Researcher: This site on bacterial adenosylcobinamide kinase mixes charged side chains, hydrophobic patches and exposed backbone. How does an antibody Fv satisfy them all?

The target: MLDRHLSHLIVGGARSGKSRHCLHLARMLRARVAFVATAQAGDADMAARIARHRAERPPSWLTVEEPFDLPAACRRLTGRADLLLVDCLTLWVSNRLLRGDDDTAILRGADDLAAVMAARAASLLIVSNEVGAGVHPPTAAGLRFQDLLGLVNQRVAQAADRVTLMVAGIPLSVKDPSGTGSTDTPESPHDQPLQAP

The starting design: VH: QVQLQQPGAELVKPGASVKLSCKASGYTSTTPYMHWVKQRPGRGLEWIGRINEVLGSTAYNEKFKSKATLTVDKPSSTAYMALSSLTSADSAVYYCARSKSASEISGSYWGQGTTLTVSS VL: QAVVTQESALTTSPGETVTLTCRSSTGADITWYEVNWVQEKPDHLFTGLIGGTTDRAPGVPARFSGSLIGDKAALTITGGQTEDEAIYFCALTQDSTAVFGGGTKLTVL

A model of the two together, with the target as the first chain:
């Protein structure tokens, strides 16, 4: 697809296949890829998970660790990569809460990310958790996180050209450039090529 | 402004361990990464590793994975690097440096360095 | 892990423009690294100059600029001054790890 850059939000629950689907889509594109990781290895189990996930990525992809200032990292990378993979908004919000950022600052960050998406200097594939379909967290901190991530997801989804919900490893199109937002099987939703510089 | 204070010198025996400190003062919330760098005469600089002091995550140069351990004590705003099984090759000046991102070790906040001497 | 190559020494004069370079010895595309530049002055005084390949650290004079030139990263000092005599290290970062170059000794005569 010519010189068009698209933004795509992929949401799902835990173990829904959202990150794997993101990598699958990125591999189908001939592009210079930058992977923007928000995960941090706070313990050995998480470190092993991060290392295994990194081993699944092509070595030619640039990996950038950015737990806090995701919009600035993405903006800096649009001059160097044609496709940015962001994994994930869930941990991005969690990291900023752990830093002590207030809700207004975090939501402003989502608006800043939406501006990067709207600029279309590169394509973005963004992974997040779907919220609100499960049991309410038993703590006030958990409820605050769930509410905030839901609001961030809404702002990013509004800016995105495509939104996919992962259901048990199966992608469901919720929003696409045609404006259908159909639950129908996508005909060729993610086959658009990205331009290399 | 952030200021980083390191002890000037440490003298230790071969085979021992040492814990080098780097105390931060000033507004550090925008520079969550602490990097550690080794300098030996004629060998330039070697990046040892870094720690995210907010989240506790670490990354190490493969050469130093079995030698160095990075930790932080948040209440005292002090980062530590423990070096184990010391040899004369570990004699060097060790710097801490603080930055806003994992990929930027060029922050303007460097400690003055600790001279470590490993001698019998 | 990459080996990072810099000129060992360069000489310039006050007012002149000088460019220091930095590359991966494996010939890897320099655009896939974040490039950092650090200045060492006498008595082990380290100052970060450039991060993110092009971004000047706060307080760094405008005469310092970072760029990419072909397969190399570059630090350009436009209108160099006598106080710019120092050792300049680049570091290439990727995947949350970093490797320093050997440093370039800049002499200003």

Modeller: Each structure and outcome here is a computed prediction about the interface, not a measurement. Numbering is sequential along each chain, and residues without a heavy-chain or light-chain label are the target's.

Researcher: Heavy-chain Y33, in CDR-H1, hydrogen-bonds to E65 and rests against P67. Does Y33->F weaken or strengthen predicted binding?

Modeller: It strengthens it, and is carried forward. The ring stays on P67 without the hydrogen bond, and heavy-chain E104 gains a salt bridge with R76. The hydroxyl seems dispensable, perhaps because E65 has other partners.

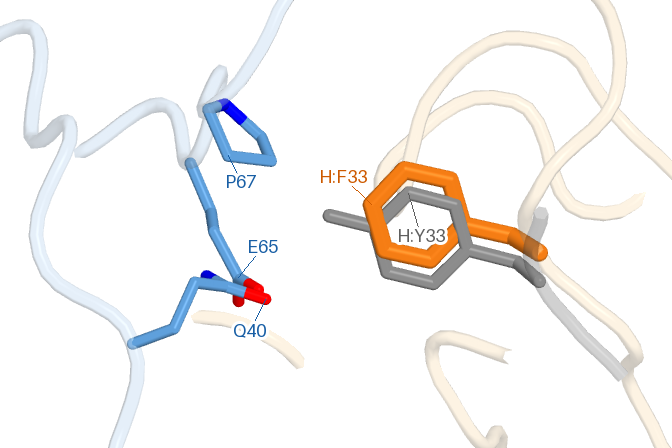
Heavy-chain Y33->F near Q40, E65 and P67, with the old side chain gray, the new one orange and target residues blue. Throughout, dashed lines are the polar contacts of just the one model drawn; the text counts only contacts that most of the models share.

Researcher: Light-chain W32, in CDR-L1, now only grazes S60 and L62. How would W32->R fare against the best design so far?

Modeller: Likely better, so it stays. The arginine lies against S60, and light-chain Q94 gains a hydrogen bond to the P59 backbone. A flexible polar chain may suit this loop better than a bulky ring.

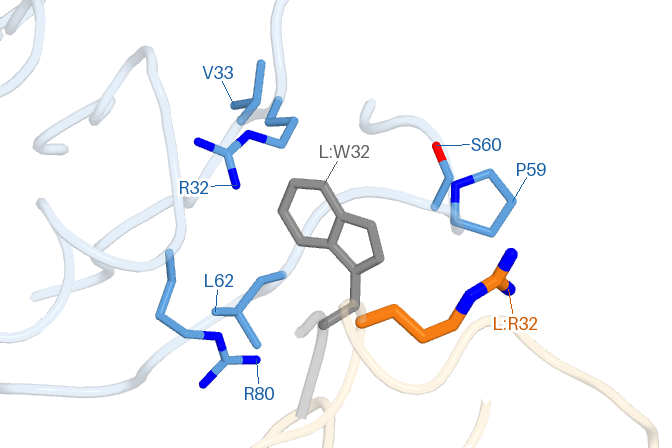
Light-chain W32->R near target P59, S60 and L62.

Researcher: Is binding better with light-chain Q94->N, at the CDR-L3 residue bonded to the P59 backbone?

Modeller: No, it is predicted to be worse. Asparagine just brushes R54 and T63, and light-chain S96 loses its bond to E65, although other polar contacts form. The shorter amide probably cannot reach P59.

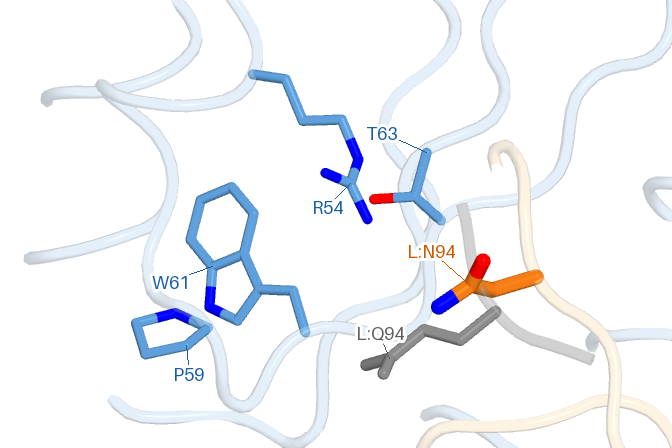
Light-chain Q94->N near R54, P59, W61 and T63.

Researcher: Light-chain S96 hydrogen-bonds to E65. My colleague expects S96->D to bind more poorly. Is that so?

Modeller: Yes, the prediction is far worse, with no reliable placement on the target. Replacing a hydrogen-bond donor with a carboxylate beside E65 probably causes repulsion.

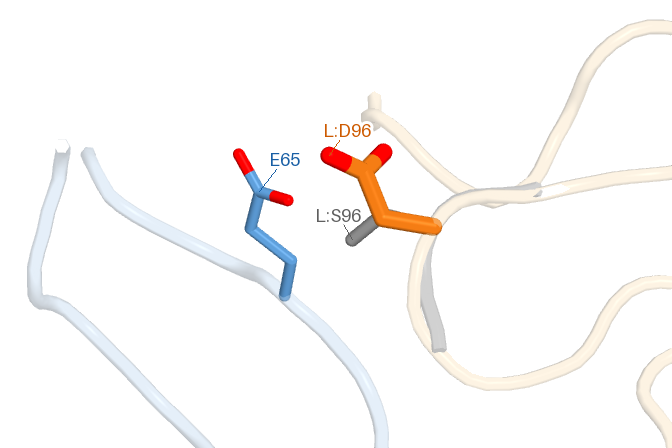
Light-chain S96->D beside E65, laid onto the earlier design's pose.

Researcher: Heavy-chain R50 forms a salt bridge with E65, light-chain I30 skims R80, and light-chain D95 pairs with R54. Gain, loss or no change from R50->L, I30->L and D95->A together?

Modeller: A large predicted loss, leaving the binding arrangement uncertain. Removing two salt bridges is a plausible cause, but this variant cannot separate the mutations.

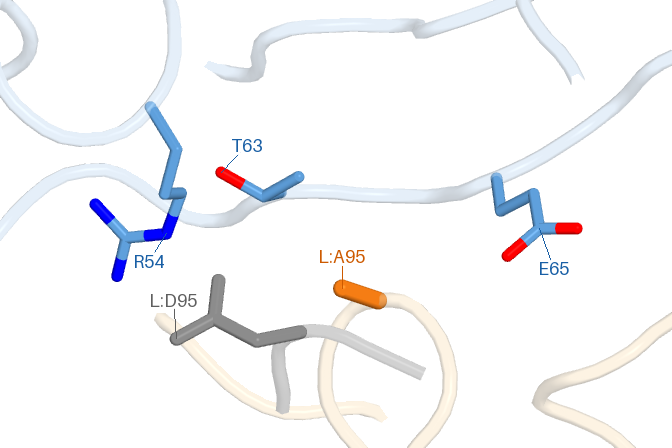
Light-chain D95->A near R54, T63 and E65, laid onto the earlier design's pose.

Researcher: Heavy-chain S29, in CDR-H1, makes marginal contact with R99. Does S29->I weaken or strengthen binding?

Modeller: It weakens predicted binding greatly, and no trustworthy complex emerges. So faint a contact doesn't explain that; the branched side chain might disturb the CDR's shape.

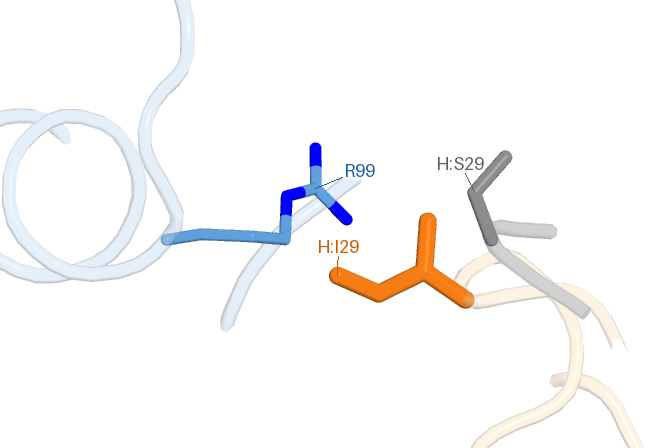
Heavy-chain S29->I near R99.

Researcher: Heavy-chain L55 nestles among Q40, F68, N95 and L98, heavy-chain E104 pairs with R76, and light-chain R32 touches S60. How would L55->N, E104->Y and R32->W fare together?

Modeller: Likely far worse, with no dependable docking. A polar amide against F68 and L98 could be costly, as could the lost charge pair or the returning tryptophan; none can be singled out.

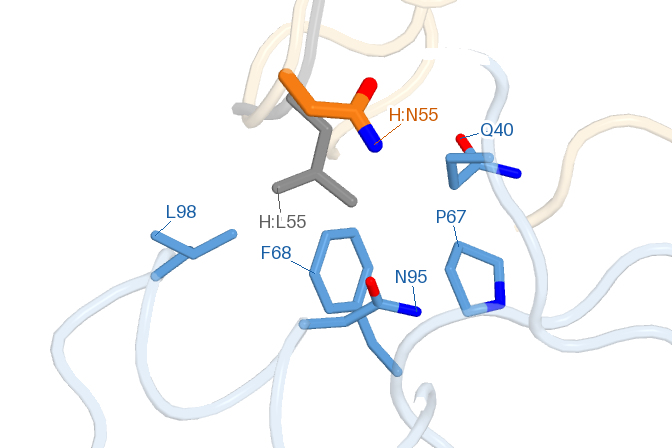
Heavy-chain L55->N near Q40, P67, F68, N95 and L98, laid onto the earlier design's pose.

Researcher: Does light-chain Q94->E, replacing the amide bonded to P59, give better binding?

Modeller: No, the modelled binding is worse. Glutamate makes no lasting contact. It has glutamine's length but cannot donate a hydrogen bond to a backbone carbonyl, which probably matters here.

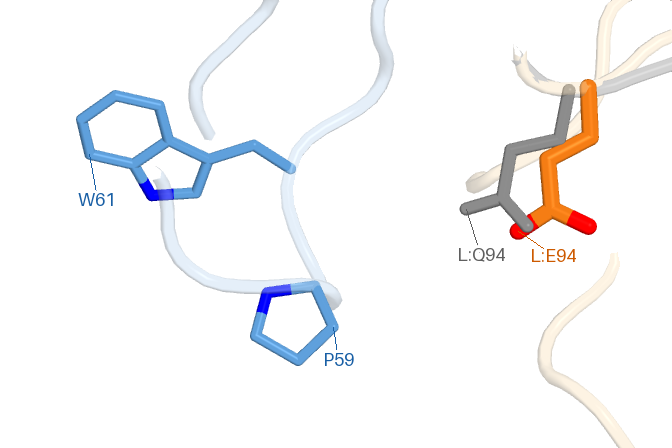
Light-chain Q94->E near P59 and W61.

Researcher: My colleague expects poorer binding from light-chain Q94->F, at that same contact with P59. Do the predictions agree?

Modeller: Yes, it is worse. The ring finds no stable partner. Together, the substitutions suggest that this position needs both reach and a donor, so glutamine stays.

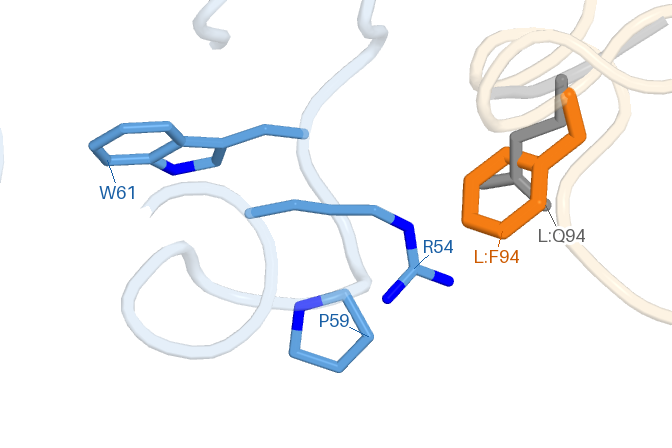
Light-chain Q94->F near R54, P59 and W61.

Researcher: Light-chain G52, in CDR-L2, scarcely meets R76 and R80, while light-chain D95 has its salt bridge with R54. Gain, loss or no change from G52->Y with D95->G?

Modeller: A predicted gain, and both are kept. Tyrosine leans on R76, and glycine gives up the salt bridge but bonds backbone to backbone with T63. Light-chain Q94 shifts to the W61 backbone, light-chain R32 bonds to the P59 backbone, and light-chain S96 releases E65. The ring may fill empty space while glycine lets CDR-L3 settle closer, though their shares are unresolved.

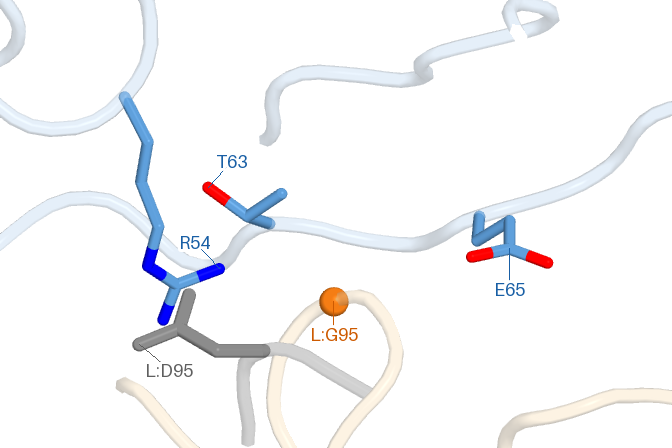
Light-chain D95->G near R54, T63 and E65.

Researcher: Light-chain R32 now contacts P59 and S60, and light-chain Y52 covers R76. Does reverting both, R32->W and Y52->G, weaken or strengthen binding?

Modeller: It weakens it in the prediction. Tryptophan touches P59, S60 and W61 and bonds to their loop's backbone, but glycine hardly reaches R76, and light-chain T31 loses its backbone bond to R80. Those losses may outweigh the new contacts.

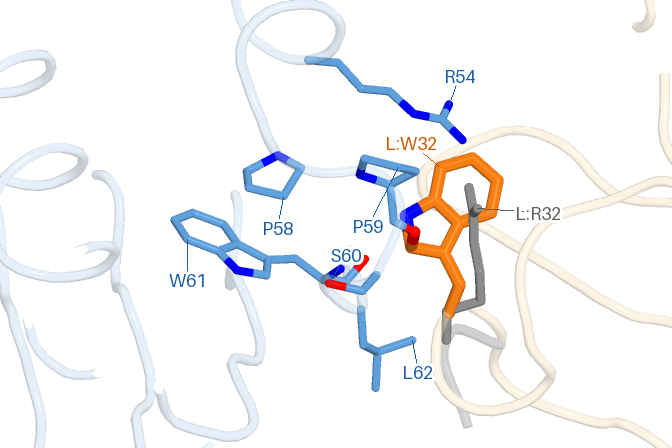
Light-chain R32->W near P59, S60, W61 and L62.

Researcher: Heavy-chain R50 pairs with E65. Light-chain T31 bonds to R80 through its backbone, and light-chain T53 also hydrogen-bonds to R80. How would R50->K, T31->G and T53->D fare together?

Modeller: Likely better, and all three carry forward. Lysine keeps the E65 salt bridge, glycine keeps the backbone bond, and aspartate forms a salt bridge with R80. Light-chain framework residue L68 also meets R80, and light-chain S96 regains E65. Better charge matching around R80 is a plausible reason, but no mutation is isolated.

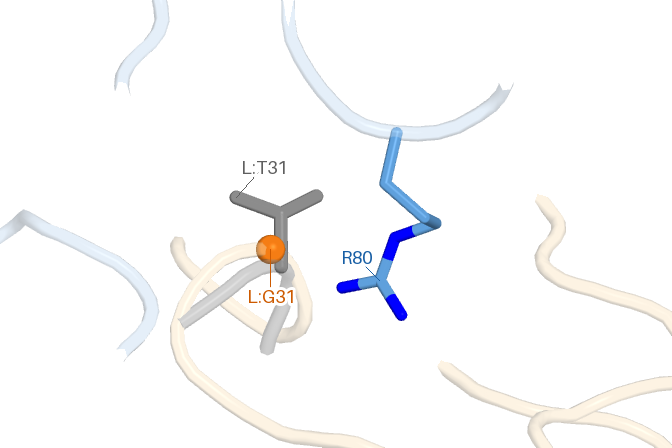
Light-chain T31->G beside R80.

Researcher: Light-chain G31 and Y33 bond to R80 through their backbones, as light-chain G95 does to T63. Is binding better with G31->V, Y33->K and G95->R?

Modeller: No, it is predicted to be far worse. Both R80 bonds survive, but the new arginine merely rests on T63 without the backbone bond, and light-chain E34 leaves L62. Added bulk, or positive charge near an arginine-rich surface, could be responsible.

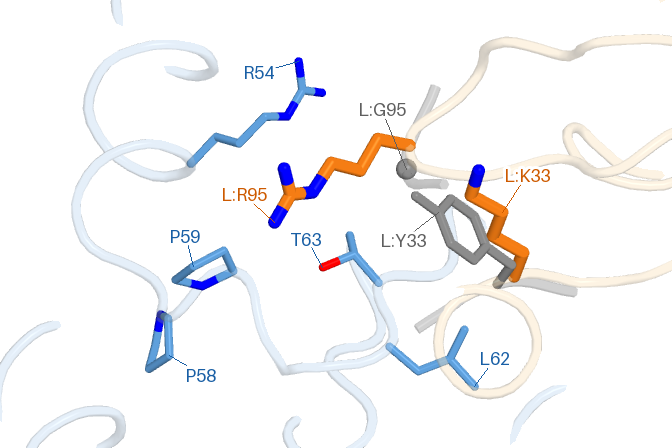
Light-chain G95->R and Y33->K with R54, P58, P59, L62 and T63.

Researcher: My colleague expects poorer binding from light-chain Y52->G alone, removing the ring on R76. Is that so?

Modeller: Yes, predicted binding is worse. Glycine only grazes R76, and light-chain S96 loses E65, although light-chain E34 gains contact with V64. This isolates the tyrosine's contribution, probably a broad surface for the arginine to lie against.

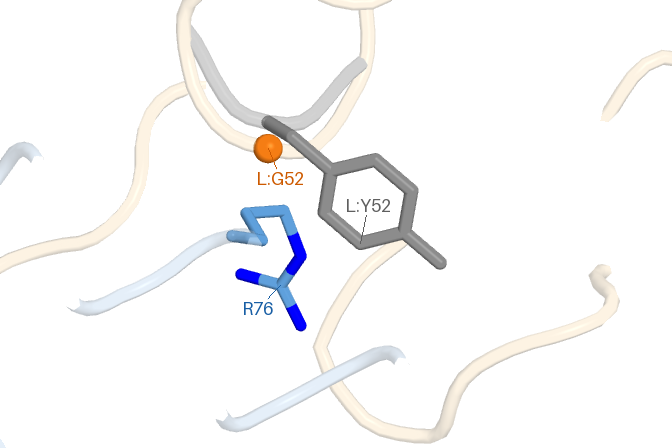
Light-chain Y52->G beside R76.

Researcher: Heavy-chain S103, in CDR-H3, hydrogen-bonds to R76, and light-chain R32 lies on P59 and S60. Gain, loss or no change from S103->N with R32->Q?

Modeller: A predicted loss. Asparagine trades R76 for V64 and the E65 backbone, glutamine retains only S60, and light-chain S96 loses E65. The new contacts apparently fail to compensate, though either mutation could be responsible.

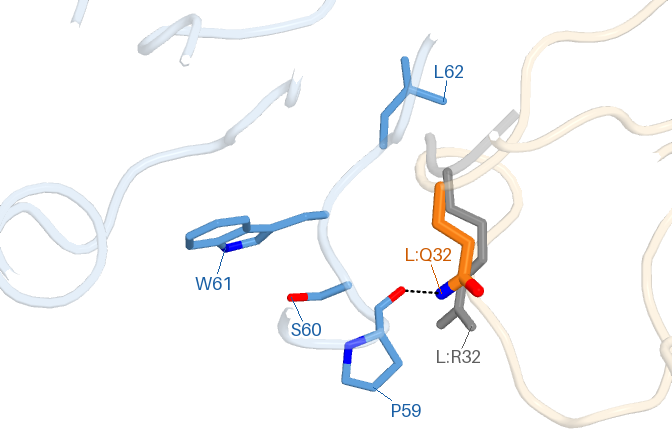
Light-chain R32->Q near P59, S60, W61 and L62.

Researcher: Which design is best overall?

Modeller: The one carrying heavy-chain Y33->F and R50->K with light-chain T31->G, W32->R, G52->Y, T53->D and D95->G. Its predicted binding is far better than the starting design's, and its interface is modelled with confidence.

Its sequence: VH: QVQLQQPGAELVKPGASVKLSCKASGYTSTTPFMHWVKQRPGRGLEWIGKINEVLGSTAYNEKFKSKATLTVDKPSSTAYMALSSLTSADSAVYYCARSKSASEISGSYWGQGTTLTVSS VL: QAVVTQESALTTSPGETVTLTCRSSTGADIGRYEVNWVQEKPDHLFTGLIGYDTDRAPGVPARFSGSLIGDKAALTITGGQTEDEAIYFCALTQGSTAVFGGGTKLTVL

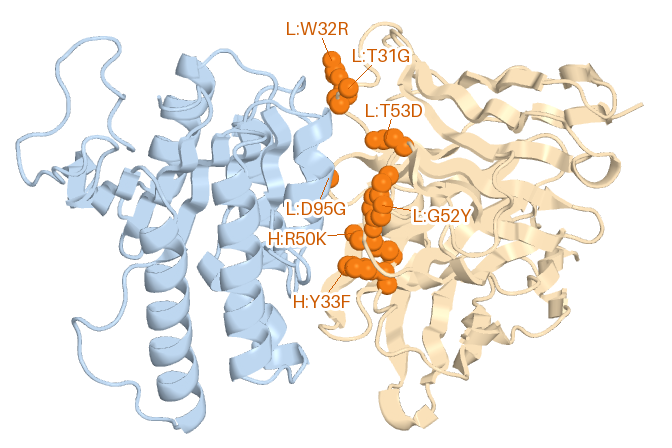
The whole final complex, with the target pale blue, the binder pale orange and side chains that differ from the start as orange spheres.

Researcher: What does this target want from a binder?

Modeller: The predictions favor nonpolar heavy-chain contacts around P67, F68 and L98, supplied by P32, F33, V54 and L55. E65 is met by a positive charge at heavy-chain 50 and a small donor at light-chain 96.

Around R76 and R80, they favor a ring at light-chain 52, acids at light-chain 34 and 53, serine at heavy-chain 103, and backbone bonds from light-chain 31 and 33. Along the stretch from P59 to T63, they favor light-chain R32, Q94 and G95. Several of these preferences rest on grouped mutations or unchanged contacts, so they are less certain.

They disfavor an acid at light-chain 96, isoleucine at heavy-chain 29, losing the ring at light-chain 52, and shortening light-chain Q94 or removing its donor. The combination that adds bulk and positive charge at light-chain 31, 33 and 95 is also one to avoid.